Designing a minibinder against a Bacillota thermal regulator

The site on the lineage-specific thermal regulator protein from Bacillota poses a mixed chemical problem. Arginines, lysines and glutamates lie among prolines and exposed aromatic rings, so a binder has to cover nonpolar surface while accommodating charges that are costly to take out of water. The starting design is a 69-residue minibinder that meets the site with two helices.

Target sequence: MADANEHLDKIMQELRRGTITIGALSQLSEPQYGYSLVTMLHEKGIHVEPGTLYPLLRRLEKQGLLDSTWDTNESRPRKYYVLSKTGKEVFDLLVVEWKNIAASMDQVIENKRGDENGDD

Starting binder: DLEDLTEEEKERLETKLFKKLFKEFEKEMKKKKKELKKKGFSKEEIKDIIAYYLFEFLMGFDKFADEYF

Predicted complex (target, then binder):
Amino acid sequence: MADANEHLDKIMQELRRGTITIGALSQLSEPQYGYSLVTMLHEKGIHVEPGTLYPLLRRLEKQGLLDSTWDTNESRPRKYYVLSKTGKEVFDLLVVEWKNIAASMDQVIENKRGDENGDD
Amino acid sequence: DLEDLTEEEKERLETKLFKKLFKEFEKEMKKKKKELKKKGFSKEEIKDIIAYYLFEFLMGFDKFADEYF
């Protein structure tokens, strides 16, 4: 059990890298700053550290999927991120692709589990 | 020299560098928070000050990374 949990944790890290991008994009229909995004994702069960999230946001901006604005007019100056026009279009397509992946994975896993459950 | 690296390799190096620098930044901010509490700053004043330091850190990293990555 302890050894299995260590293996699971490693595999889960690989899986999480892909899903954090979808999670971040999902929260950026309105402008957000980094700590608000961390908090919003944590509240939804997606645990990401700022040290991981900030480089991702920067990469997405360089790719043209996010726009950013430095706001110095408040008592807490911040960098805000929001989906660009291209980012919105890509996110909509990504949701469809995610649903296809999830359905395919459920089918693969159900066929495996169905065989085992059928023997029970 | 970074010119020989693929875009994927540059992104990986940028991420590793940011994580290292951000970890040190967080350690410094924990010390700063304690210092400000001892000086009598309110919780909200401390949040304002820490937010300013975070803003400067992110802006400085963006300028550096834009030049090298």

All structures and binding outcomes here are computational predictions, with no experimental measurement behind them. Mutations always refer to the binder.

Round 1. Tyr52Trp, in helix 2, outperforms the starting design in silico. Tyrosine rests on target Pro77, whereas tryptophan reaches Thr72 as well, and binder Asp62 now lies against target Arg58. The larger ring probably covers this target loop better. The variant becomes the running best.

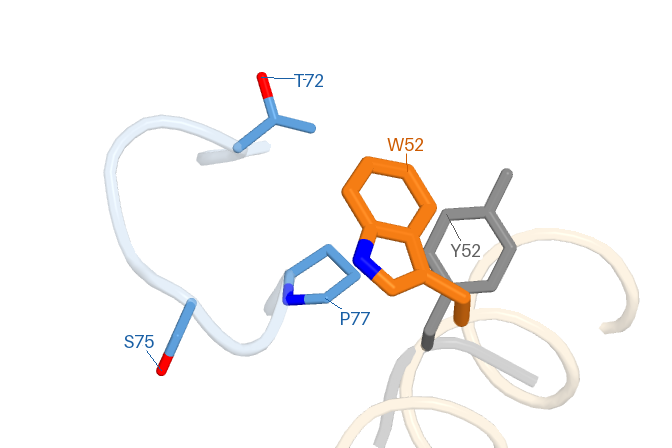
Tyr52Trp beside target Thr72, Ser75 and Pro77, with the old side chain gray, the new one orange and target residues blue. Only one of the repeated predictions is pictured each time, with dashes for its possible hydrogen bonds; some don't hold up in repeat predictions, and the text doesn't count them.

Round 2. Asp62Asn, in helix 2, greatly underperforms the running best in silico. The aspartate hydrogen-bonds to target Tyr54 and forms salt bridges with Arg58 and Lys79; with asparagine, the binder cannot be placed reliably. The two side chains are nearly the same size, which points to the lost charge.

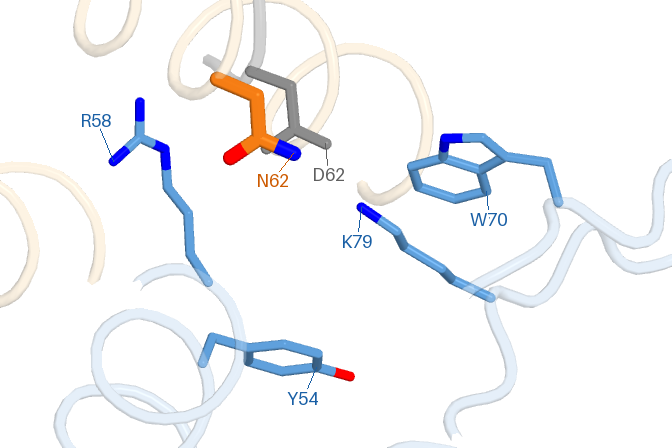
Asp62Asn with target Tyr54, Arg58, Trp70 and Lys79.

Round 3. Glu14Asp and Thr15Ile in helix 1, with Ala51Gly in helix 2, underperform by a wide margin, and no dependable complex emerges. In the running best, binder Glu14 pairs with target Arg58, binder Thr15 hydrogen-bonds to target Arg59, and binder Ala51 touches target Arg76. Shorter reach, a missing hydroxyl or a more flexible helix could each be responsible.

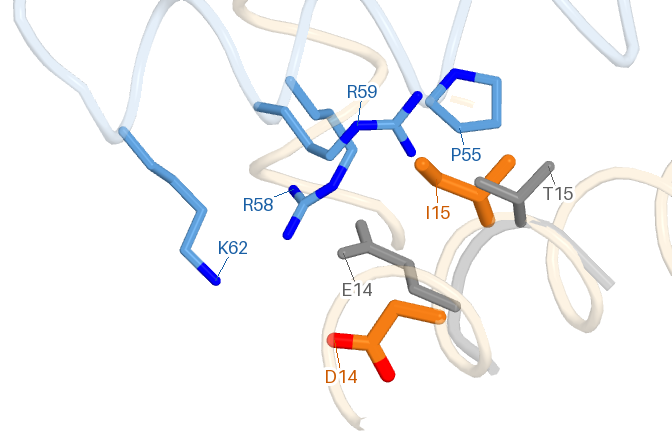
Thr15Ile and Glu14Asp, laid onto the earlier pose, near target Pro55, Arg58 and Arg59.

Round 4. Glu8Asp in helix 1 and Phe55Lys in helix 2 together outperform the running best in silico. Binder Glu8 has no lasting partner, but aspartate forms a salt bridge with target Arg17. Lysine keeps the phenylalanine's contacts with target Trp70, Thr72 and Pro77, presumably through its methylenes, and binder Asp48 gains a hydrogen bond to target Ser75. Both mutations carry forward, their contributions unresolved.

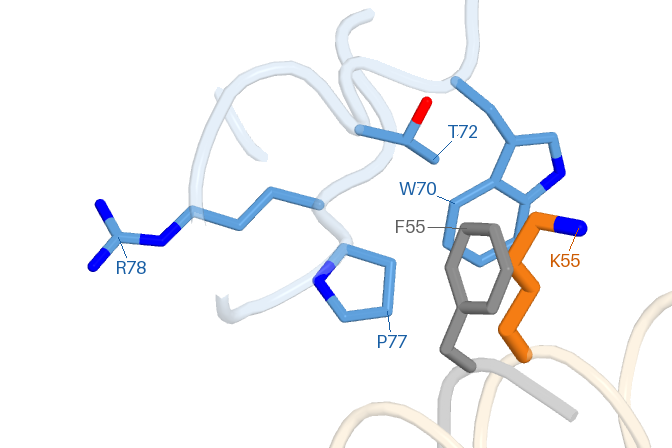
Phe55Lys with target Trp70, Thr72, Pro77 and Arg78.

Round 5. With Glu11Asp and Phe22Leu in helix 1 and Met59Asp in helix 2, the design outperforms the running best. Binder Asp11 keeps the salt bridge to target Arg59 and adds a backbone hydrogen bond. Binder Asp59 hydrogen-bonds to target Trp70, which methionine only grazes, while the leucine gives up phenylalanine's contact with target Pro50. Elsewhere, binder Lys19 gains a salt bridge to target Glu49, and binder Asp62 loses one to target Arg58. The new polar contacts may outweigh the losses, and all three mutations are kept.

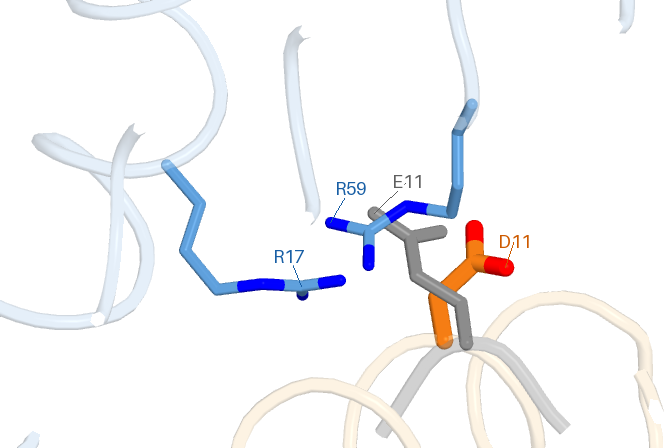
Glu11Asp with target Arg17 and Arg59.

Round 6. Asp11Ser, Asp48Glu and Asp66Trp, spanning both helices, underperform severely in silico, leaving the binding mode uncertain. The three aspartates pair with target Arg59, Arg76 and Arg58, respectively. Removing two charges and displacing the third plausibly spoils the match to these arginines.

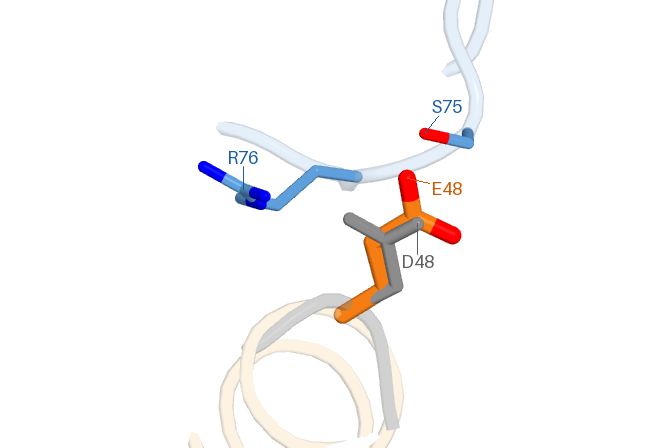
Asp48Glu, laid onto the earlier pose, beside target Ser75 and Arg76.

Round 7. Phe61Asp in helix 2, with Phe69Gln at the C terminus, underperforms heavily and yields no convincing placement. Binder Phe61 lies against target Arg58, while binder Phe69 merely brushes target Lys62. An acid near an arginine looks attractive, but the ring may supply packing that aspartate cannot.

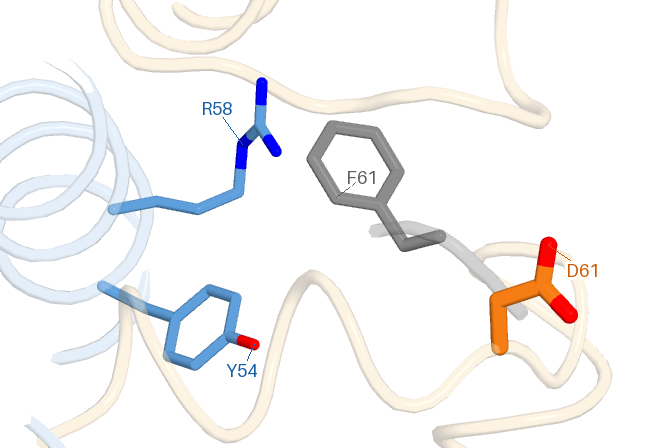
Phe61Asp, laid onto the earlier pose, near target Tyr54 and Arg58.

Round 8. Glu14Trp and Lys19Gln, both in helix 1, greatly underperform in silico, and the binder sits differently. Tryptophan lies against target Tyr54, Pro55 and Arg58 but forfeits the glutamate's salt bridges to Arg58 and Arg59. Glutamine loses the lysine's links to target Glu49 and Thr52. These polar pairings may help orient the helix.

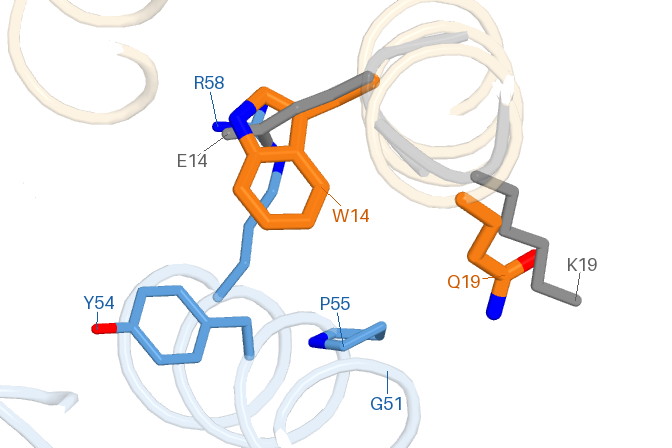
Glu14Trp and Lys19Gln near target Gly51, Tyr54, Pro55 and Arg58, with the old binder laid onto the new pose.

Round 9. The neighbouring mutations Phe18Val and Lys19Asn underperform by a large margin, with no trustworthy model of the complex. Binder Phe18 covers target Gly51, Tyr54 and Pro55, a patch that valine is probably too small to span. Asparagine, for its part, cannot replace the salt bridge to target Glu49.

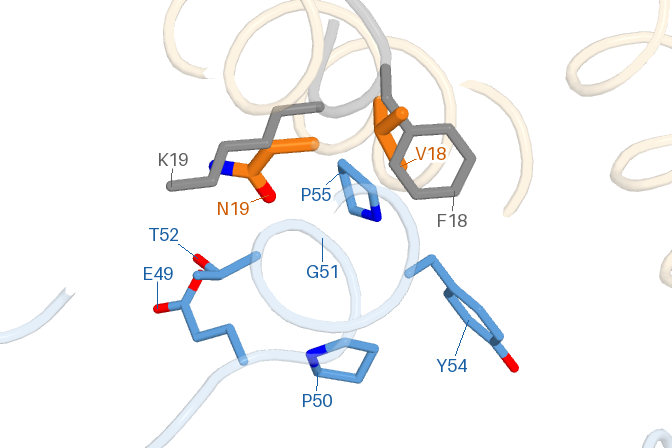
Phe18Val and Lys19Asn with target Glu49, Gly51, Thr52, Tyr54 and Pro55.

Round 10. Lys19Met, Glu44Trp and Phe61Ala together underperform sharply in silico, and the binder's position is unresolved. They remove the charges that pair with target Glu49 and Arg76, along with the ring against target Arg58. Binder Lys19 is again involved, but its share of the loss is not isolated.

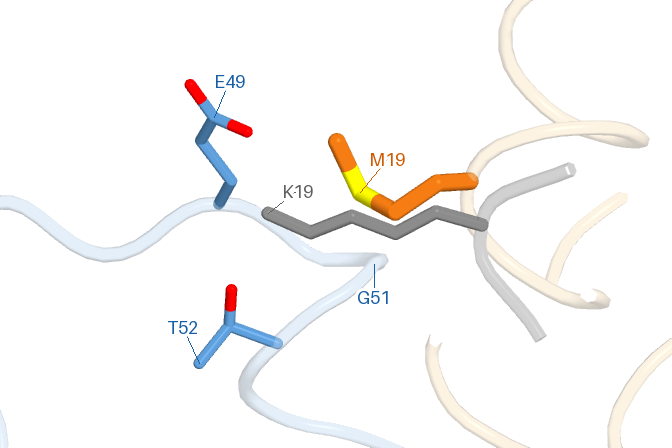
Lys19Met with target Glu49, Gly51 and Thr52.

Round 11. Arg12His in helix 1, with Lys55Thr, greatly underperforms the running best. Binder Arg12 pairs with the target's Glu14 and leans on target Arg17 despite their like charge; histidine holds neither. Threonine still touches target Trp70 and Pro77 and even hydrogen-bonds to the proline's backbone. Helix 1 also loses salt bridges from its Glu14 and Lys19 to target Arg59 and Glu49, so the cost may lie mostly on that side.

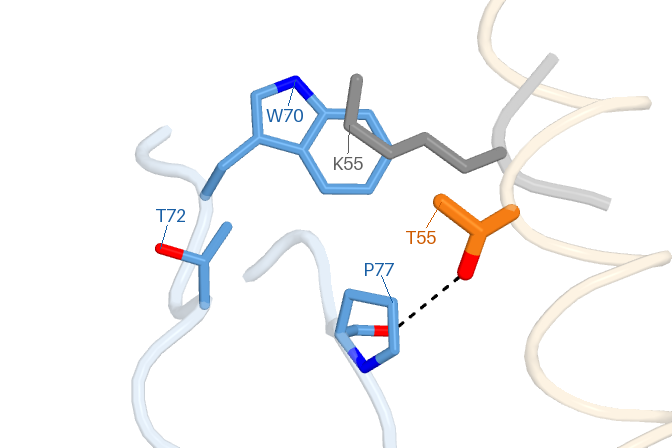
Lys55Thr with target Trp70, Thr72 and Pro77.

Round 12. Glu44Ser, in helix 2, roughly matches the running best in silico and is not adopted. The salt bridge to target Arg76 gives way to a glancing contact. That bridge seems dispensable, perhaps because binder Asp48 pairs with the same arginine.

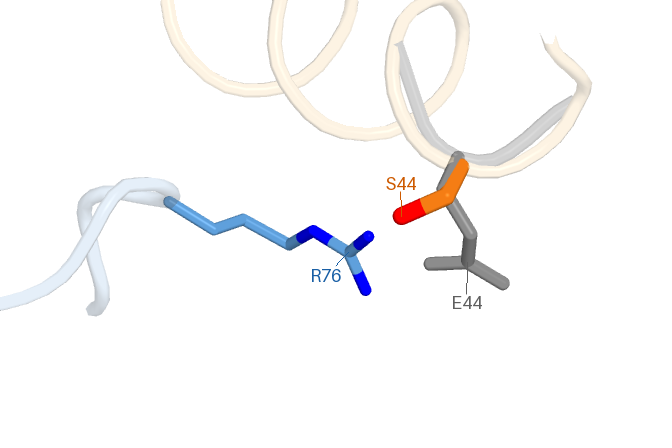
Glu44Ser beside target Arg76.

Round 13. Glu44Ser, Ile50Leu and Asp62Asn, all in helix 2, underperform. Binder position 50 has no steady contact with the target before or after. The asparagine retains the contacts with target Tyr54 and Arg58 but loses the salt bridge to Lys79. Given rounds 2 and 12, that missing charge is the likeliest cause.

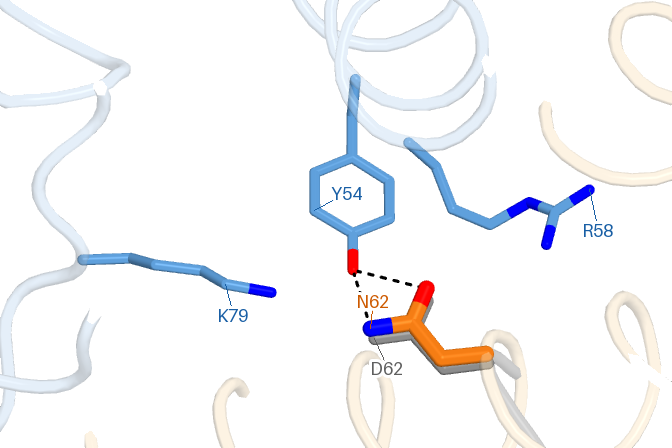
Asp62Asn with target Tyr54, Arg58 and Lys79.

Round 14. Combining Lys55Ala, Phe61Tyr and Phe69Arg gives a design that underperforms severely in silico, with no reliable binding geometry. Alanine removes most of the chain lying on target Trp70 and Pro77, tyrosine adds a hydroxyl near target Arg58, and arginine could repel target Lys62. Any of these might contribute.

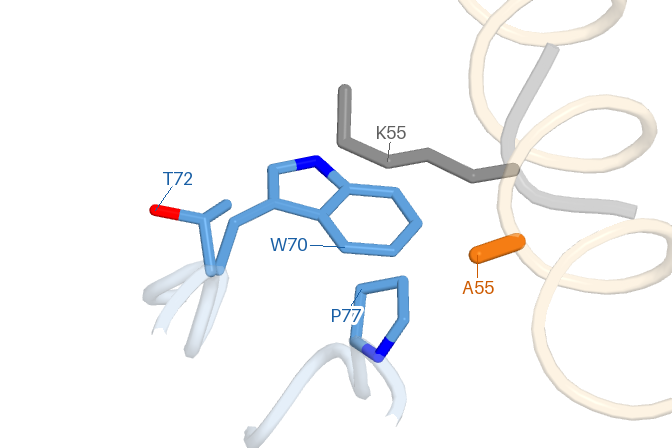
Lys55Ala with target Trp70, Thr72 and Pro77.

Round 15. Glu44Ser with Lys55Arg underperforms the running best. Serine again gives up the bridge to target Arg76, but since that is neutral alone, suspicion falls on Lys55Arg. Arginine touches target Trp70 and Pro77 just as lysine does, so the contacts do not explain the decline.

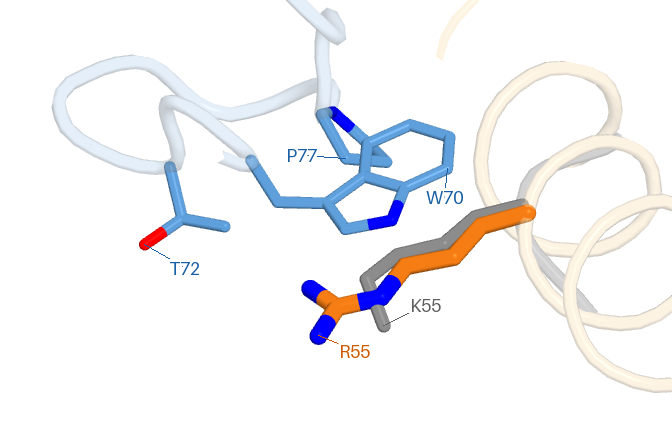
Lys55Arg with target Trp70, Thr72 and Pro77.

Round 16. Arg12Tyr and Lys55Tyr underperform by a wide margin in silico. Binder position 12 loses its hold on target Glu14 and Arg17. Binder Tyr55 stays against target Trp70 and Pro77, but nearby binder Asp59 no longer hydrogen-bonds to that tryptophan. As in round 11, losing the arginine may matter, though position 55 changes both times.

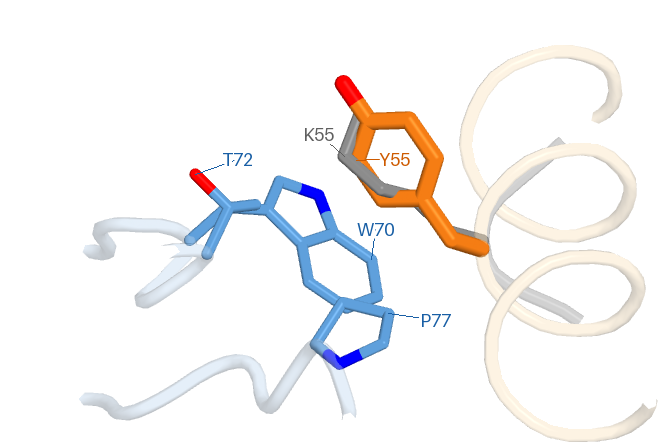
Lys55Tyr with target Trp70, Thr72 and Pro77.

Round 17. Glu44Lys and the reversion Trp52Tyr underperform in silico. Lysine cannot form the salt bridge to target Arg76. Tyrosine only skims target Pro77, losing the tryptophan's contact with target Thr72 and its hydrogen bond to the backbone of target Ser75. This fits the preference for tryptophan in round 1, although the charge reversal may also cost something.

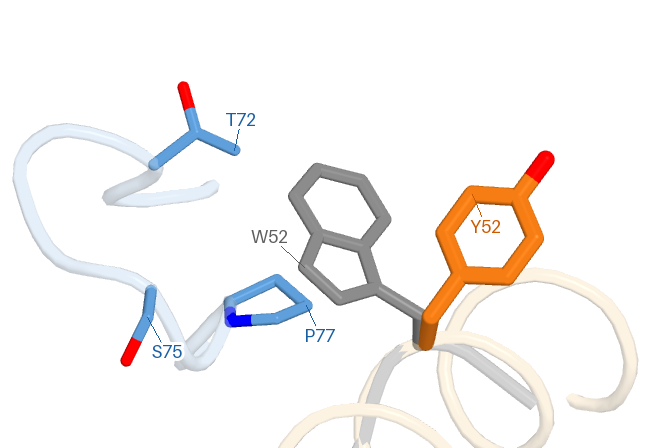
Trp52Tyr with target Thr72, Ser75 and Pro77.

The overall best is the round 5 design, carrying Glu8Asp, Glu11Asp, Phe22Leu, Tyr52Trp, Phe55Lys and Met59Asp. It far outperforms the start in silico, and its interface is predicted with confidence.

Final binder: DLEDLTEDEKDRLETKLFKKLLKEFEKEMKKKKKELKKKGFSKEEIKDIIAWYLKEFLDGFDKFADEYF

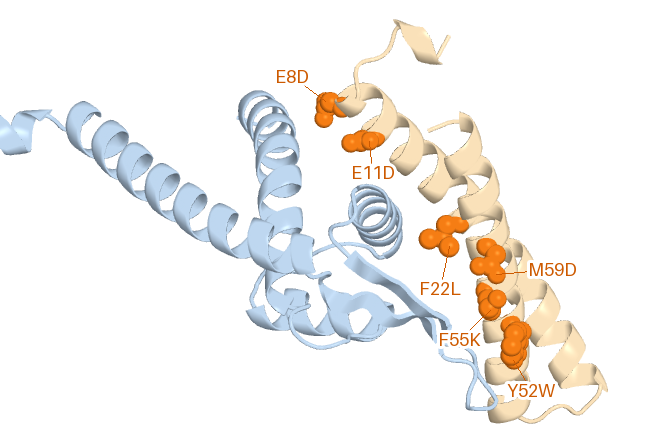
The final complex, with the target pale blue, the binder pale orange and side chains that differ from the start as orange spheres.

The predictions favor a binder that meets this target's basic residues with acids. On helix 1, Asp8 pairs with target Arg17, while binder Asp11 and Glu14 between them engage target Arg58 and Arg59. On helix 2, Asp48, Asp62 and Asp66 pair with target Arg76, Lys79 and Arg58, respectively. Positive charge has its place too, with binder Arg12 and Lys19 facing target Glu14 and Glu49.

Between these charges, the favored design puts Phe18 over target Gly51, Tyr54 and Pro55, Trp52 on the target's Thr72 to Pro77 loop, and Phe61 against target Arg58. Target Trp70 receives packing from binder Lys55 and Leu58 and a hydrogen bond from binder Asp59.

The firmest preferences are for tryptophan at binder position 52 and a negative charge at 62, each tested alone, while the acid at 44 appears optional. The rest are inferred from modelled contacts and grouped mutations. Within that limit, the predictions argue against neutralizing the other paired charges, shrinking the rings at binder positions 18 and 61, or assuming that arginine can stand in for lysine at 55.